User: The target is a homing endonuclease LAGLIDADG domain-containing protein from Candidatus Omnitrophota.

Target sequence: MFDDGQGDLFLSKEKQLLKWCRQKGVFSKAEVISFGTKNYYLRADRTVRDFVRQGIARKIGKDECMRRNLKGKMAWYEFVKIL

Starting minibinder: MKRIRIRFTGITAKEFFELVELLVEFAENKGLDMSVDPEEGEDYYIVTIRITDENGNTVELEFRLEKEDVEEEIERRRREQQ

Folding the sequences together gives this model.
Amino acid sequence: MFDDGQGDLFLSKEKQLLKWCRQKGVFSKAEVISFGTKNYYLRADRTVRDFVRQGIARKIGKDECMRRNLKGKMAWYEFVKIL
Amino acid sequence: MKRIRIRFTGITAKEFFELVELLVEFAENKGLDMSVDPEEGEDYYIVTIRITDENGNTVELEFRLEKEDVEEEIERRRREQQ
């Protein structure tokens, strides 16, 4: 979190998470949960699932995870640019 | 497949966030799935952490957090980030 005491105080947690997802590009559910604990956002895990439902992100499938060496049991996501 | 449910009372928001951080590391290290699912009440949150192994065996950890306590912890940490 790059909070300097002013600017980020006025961003909603959902908007902060969206910005983080865009910057990461590819990220795991574990990283989403960690974002939530570090930024006191209880809804982080649910919010990313909502991003997938809305087409803002996609869940990377199991075969693609193996090809891309994305490890672990937890889901992996990729930020999607909407054209 | 087995499911175990444990309910916690008396946990502070500070302790809760620290515990979730430890649990996510534990889950990653052991190859387990994890989710965090809050439910909002009038003056409280009920947050359920689910940890699931490869066979579908699940532990559900349920926490009651007072909204005021969560808000105070958020404010305290904001002041510490100077």

All structures and binding outcomes here are computed predictions, not measurements.

What happens when the binder changes F to M at position 16 and P to V at position 38?

Advisor: The modelled interaction gets weaker. F16, in the first helix, rests against the target's L42, which M16 lets go. V38, in the second strand, keeps proline's contacts with target L42 and R43 but loses the backbone hydrogen bond to R46. Binder Y45 and V47 also leave L42, so poorer burial of that leucine may contribute.

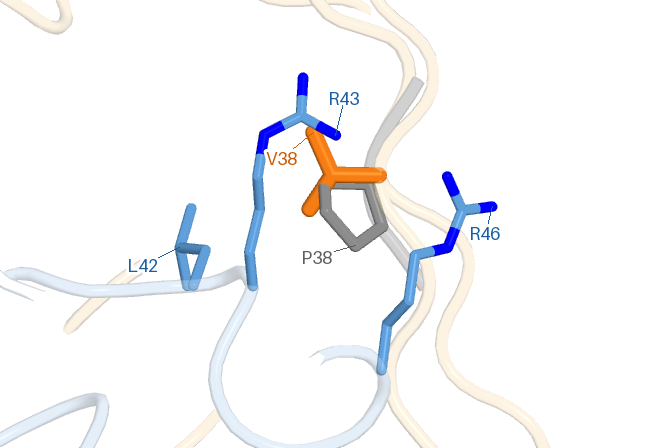
P to V at position 38 beside L42, R43 and R46, with the old side chain gray, the new one orange and target residues blue. Only one of the repeated predictions is pictured each time, with dashes for its possible hydrogen bonds; some don't hold up in repeat predictions, and the text doesn't count them.

User: What about D to G at position 33 with V to N at position 36?

Advisor: The modelled interaction becomes much weaker, and the binder cannot be placed reliably. In the parent's second strand, D33 forms a salt bridge with target K29, while V36 lies against target I33 and hydrogen-bonds through the backbone to D45. Glycine removes a charge and asparagine makes a greasy spot polar; either could be responsible.

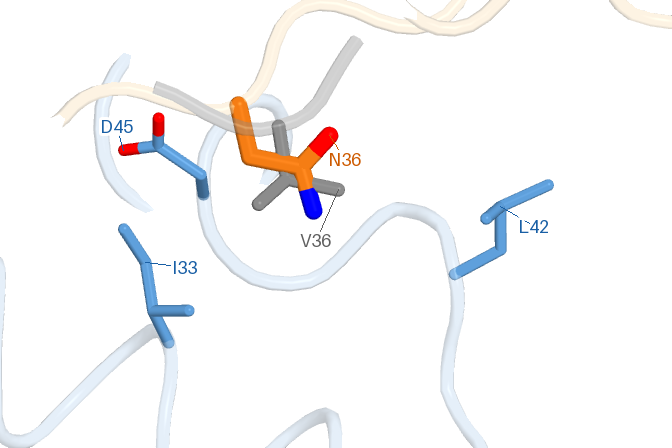
V to N at position 36, near target I33, L42 and D45.

User: And L to F at position 32 with P to I at position 38?

Advisor: This mutant has a far weaker modelled interaction. Loop residue 32 only grazes target K73 and M74 either way. I38, like valine, loses the bond to target R46, and binder V47 slips off L42. Branched side chains may suit this strand position poorly, though neither was tested alone.

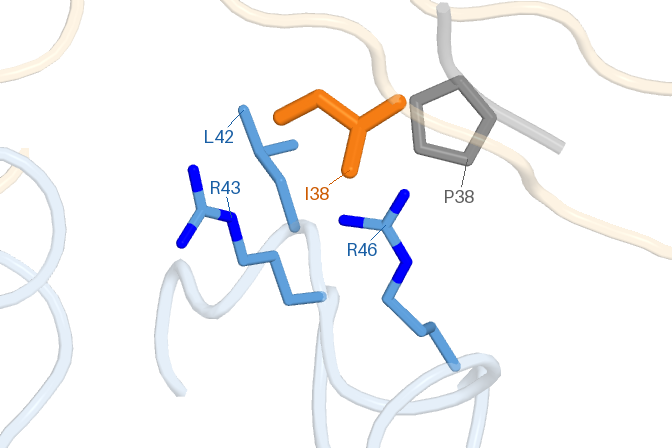
P to I at position 38, with target L42, R43 and R46.

User: E to D at position 21 and I to V at position 74?

Advisor: The modelled interaction holds steady. D21, in the first helix, gains a hydrogen bond to target T37, while the smaller V74, in the second helix, draws back from target Y40. Gain and loss may cancel. The parent stays.

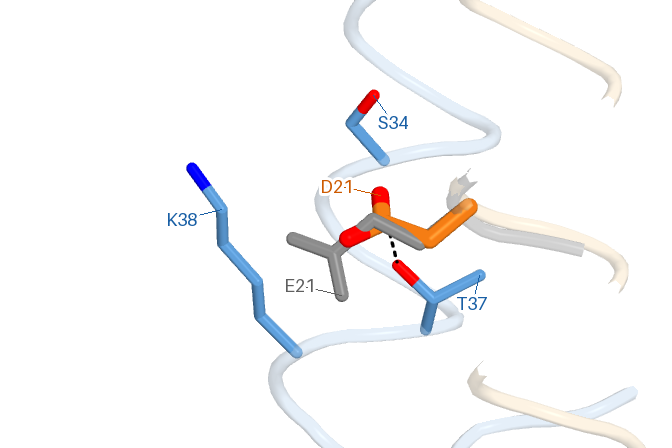
E to D at position 21, near target S34, T37 and K38.

User: Y to R at position 45?

Advisor: That weakens the modelled interaction. The tyrosine ring on the third strand covers target L42, whereas arginine hardly reaches it. A charged side chain is probably a poor neighbor for this leucine.

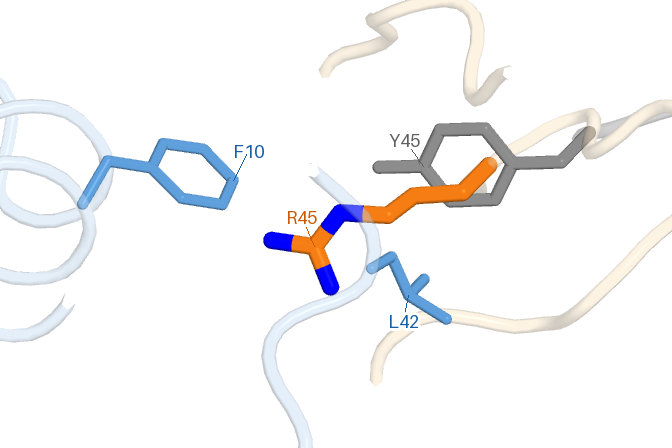
Y to R at position 45, with target F10 and L42.

User: V to I at position 70?

Advisor: The modelled interaction gets stronger, and this mutant becomes the parent. V70, in a loop, has no lasting contact with the target, but the longer isoleucine just reaches its L42. Binder L65 now settles against L42 too, and R77 hydrogen-bonds to the backbone of target K38. The extra carbon may help the surrounding residues fit.

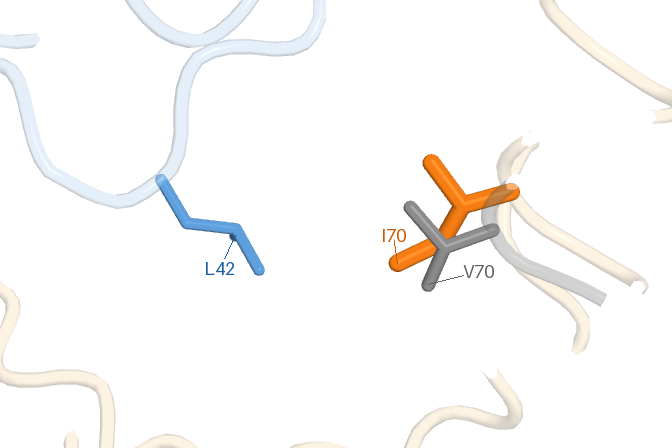
V to I at position 70, beside target L42.

User: Y to A at position 45 with E to P at position 71?

Advisor: There is little change in the modelled interaction, so neither is kept. A45 gives up most of the contact with target L42, while P71, in the second helix, newly meets target Y40. Binder E73 leaves Y40, and R77 loses its bond to K38. Proline may offset the missing ring, or alanine may be less disruptive than arginine.

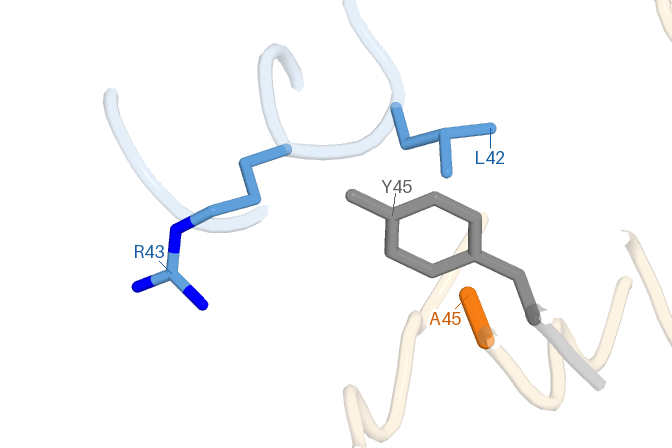
Y to A at position 45, with target L42 and R43.

User: E to D at position 54?

Advisor: The modelled interaction stays about level. This loop residue goes from brushing target K73 to forming a salt bridge with it, but binder V20 loses touch with T37 and E73 loses its hydrogen bond to Y40. The bridge brings no net gain.

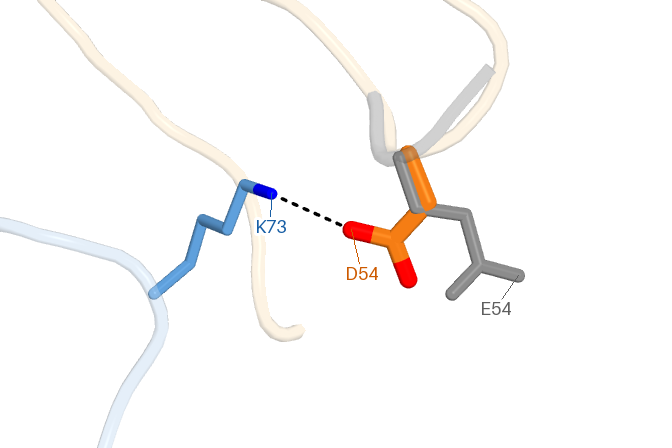
E to D at position 54, near target K73.

User: D to E at position 37 and E to A at position 72?

Advisor: Again the modelled interaction is essentially unchanged. The longer E37 reaches from the second strand to form salt bridges with target R46 and R49, but also approaches the negative D45, which may cancel the benefit. Position 72 stays clear of the target.

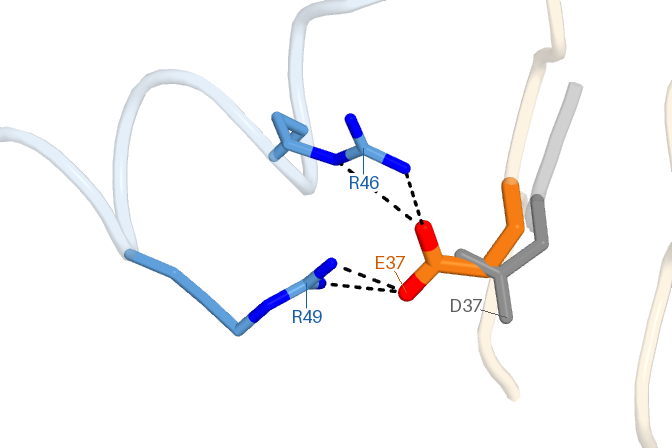
D to E at position 37, with target R46 and R49.

User: V to F at position 24 with E to R at position 73?

Advisor: A much weaker modelled interaction results. F24, in the first helix, still touches target A30 and I33, and R73 keeps the hydrogen bond to Y40. However, binder M34 separates from target M74, and V36 from I33. The bulky ring may push the second strand away, though arginine could share the blame.

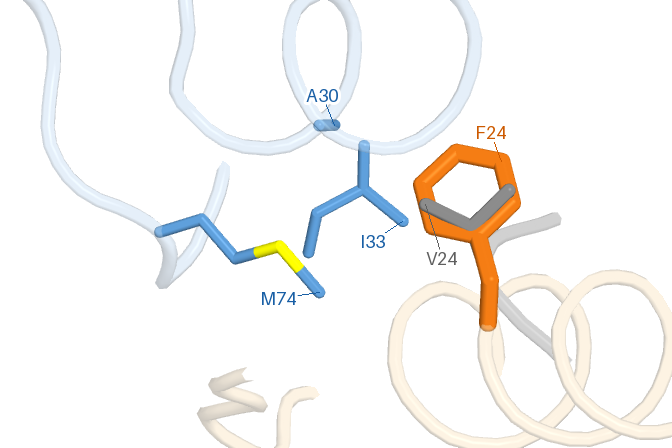
V to F at position 24, among target A30, I33 and M74.

User: V to I at position 24 with R to E at position 77?

Advisor: The modelled interaction is comparable to the parent's. I24 keeps target I33 and trades A30 for S34. E77, in the second helix, hydrogen-bonds to target Y40 instead of the K38 backbone, while binder E73 loses its own bond to Y40. Modest growth at 24 and reversed charge at 77 seem tolerated together.

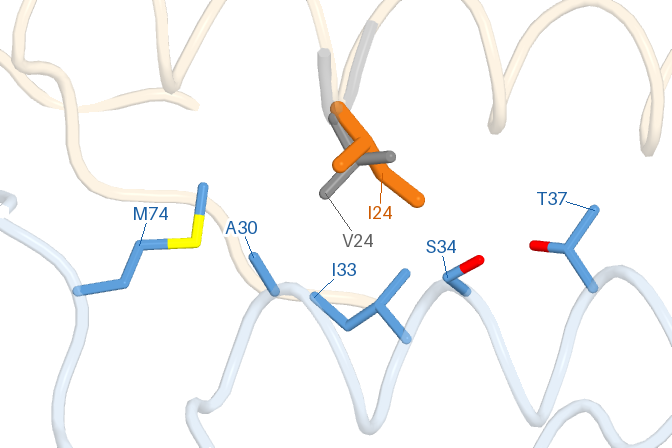
V to I at position 24, with target A30, I33, S34, T37 and M74.

User: P to F at position 38 and R to L at position 77?

Advisor: Here the modelled interaction weakens. F38 retains the backbone bond to target R46 but shifts its contact from L42 toward R46. L77 still lies against target Y40, yet its side chain cannot hydrogen-bond to K38. Either loss could matter.

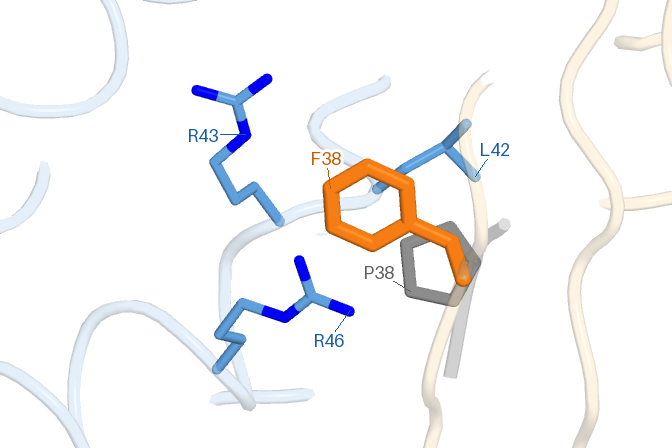
P to F at position 38, beside target L42, R43 and R46.

User: E to A at position 72 by itself?

Advisor: The modelled interaction hardly moves. Neither side chain engages the target from this spot in the second helix, which suggests that the earlier mutation at 37 was roughly neutral too.

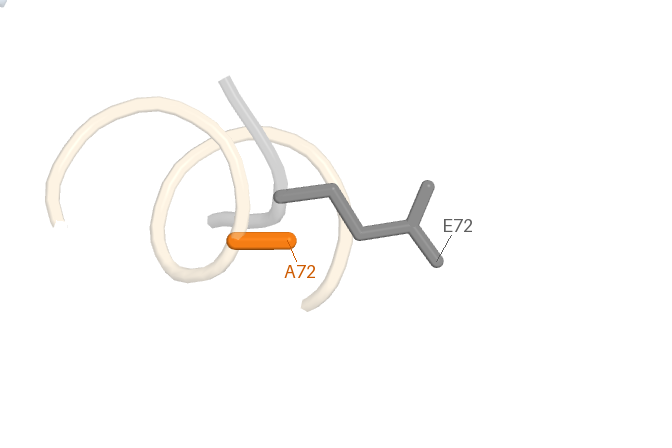
E to A at position 72, with no target residue near enough to draw.

User: E to R at position 62?

Advisor: It makes no appreciable difference to the modelled interaction. This fourth-strand position stays off the target with either charge.

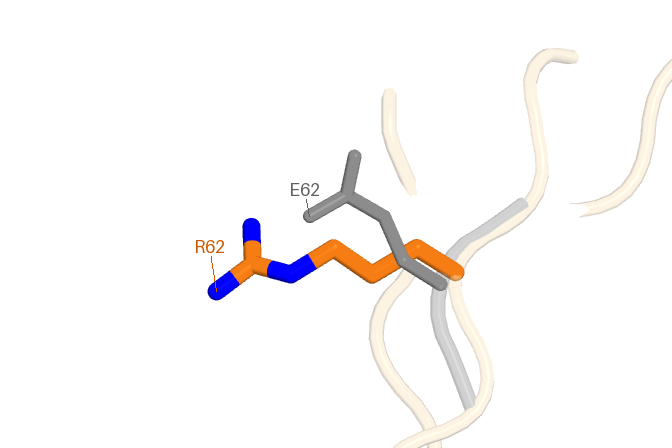
E to R at position 62, with no target residue close enough to show.

User: L to E at position 32 with D to N at position 33?

Advisor: The modelled interaction gets weaker. E32 skims target K73 and M74 as leucine did, while neutral N33 forfeits the salt bridge with K29. That loss is the likelier cause, and fits the earlier glycine mutant.

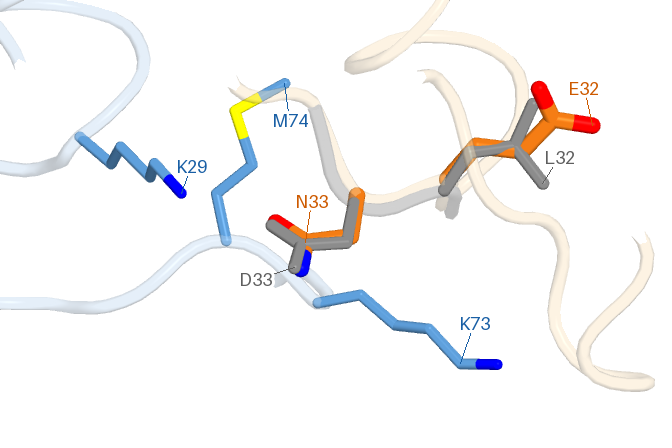
L to E at position 32 and D to N at position 33, near target K29, K73 and M74.

User: F to M at position 17?

Advisor: With methionine, the modelled interaction is weaker. From the first helix, F17 spans target T37, Y40 and L42. M17 keeps T37 and Y40 but misses L42, as binder V47 now does too. The broad ring appears to fill this surface better than a flexible chain.

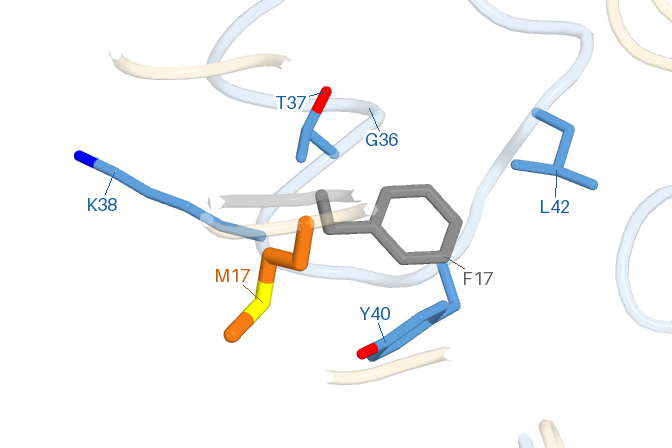
F to M at position 17, with target G36, T37, K38, Y40 and L42.

User: L to E at position 65?

Advisor: This weakens the modelled interaction. L65, on the fourth strand, nestles against target L42, and glutamate abandons it. Binder E73 also loses Y40, and R77 its bond to K38. A charge at the edge of this hydrophobic cluster probably unsettles the neighboring helix.

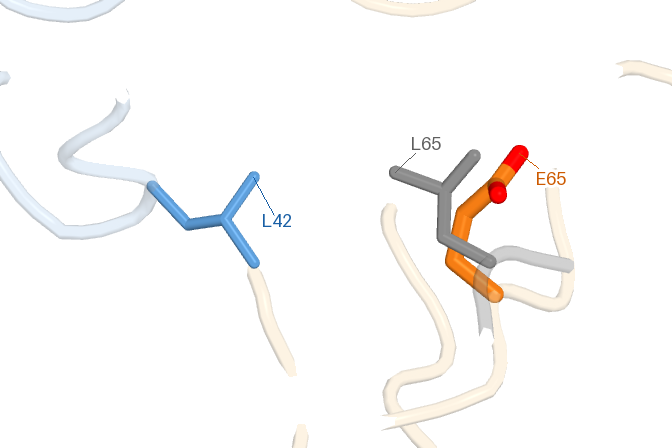
L to E at position 65, beside target L42.

User: V to Q at position 20 with E to P at position 71?

Advisor: The modelled interaction grows stronger, and both mutations are kept. V20, in the first helix, simply touches target T37. Q20 hydrogen-bonds to T37 and the backbone of I33, and also lies against I33. P71 meets target Y40 as binder E73 and I74 leave it, and F17 spreads onto target G36 and Y41. Glutamine's amide plausibly suits the polar groups on this helix, but neither mutation was tested alone.

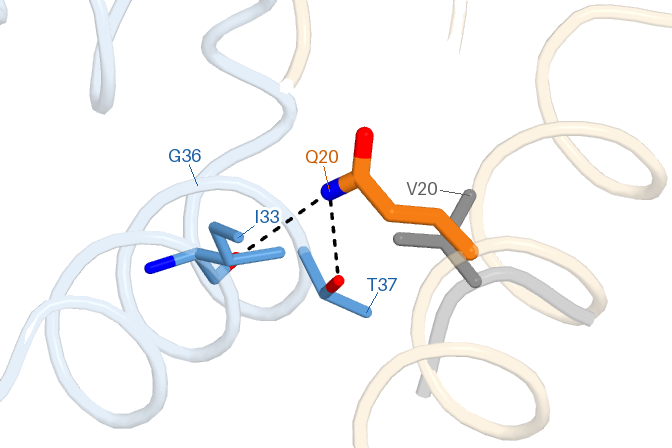
V to Q at position 20, with target I33, G36 and T37.

User: Which design is best overall?

Advisor: That mutant, which carries V to Q at position 20, V to I at position 70 and E to P at position 71. Its modelled interaction is much stronger than the starting design's, and its interface is predicted with confidence.

Final sequence: MKRIRIRFTGITAKEFFELQELLVEFAENKGLDMSVDPEEGEDYYIVTIRITDENGNTVELEFRLEKEDIPEEIERRRREQQ

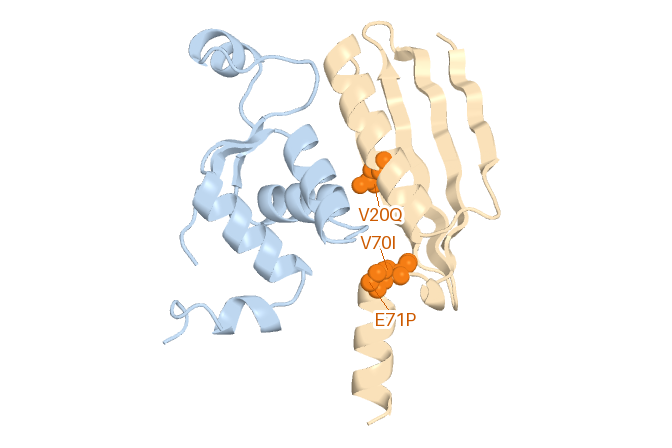
The whole final complex, with the target pale blue, the binder pale orange and side chains that differ from the start as orange spheres.

User: What does this target want from a binder?

Advisor: The predictions favor a hydrophobic cradle around target L42, built from binder F16, F17, P38, Y45, V47 and L65, with isoleucine at 70. Along the target helix bearing I33 and T37, they favor a compact nonpolar residue at 24, M34 and V36 against I33, and hydrogen-bonding side chains at 20 and 21. Glutamine at 20 is favored together with proline at 71, which meets target Y40.

The binder's second strand supplies backbone hydrogen bonds and acidic side chains, notably D33 facing target K29 and E40 facing R43, although added salt bridges at 37 and 54 bring no predicted gain.

The predictions argue against charges at 45 or 65 and methionine at 17. Less certainly, since these come in paired mutations, they disfavor replacing P38, neutralizing D33 or placing a bulky ring at 24.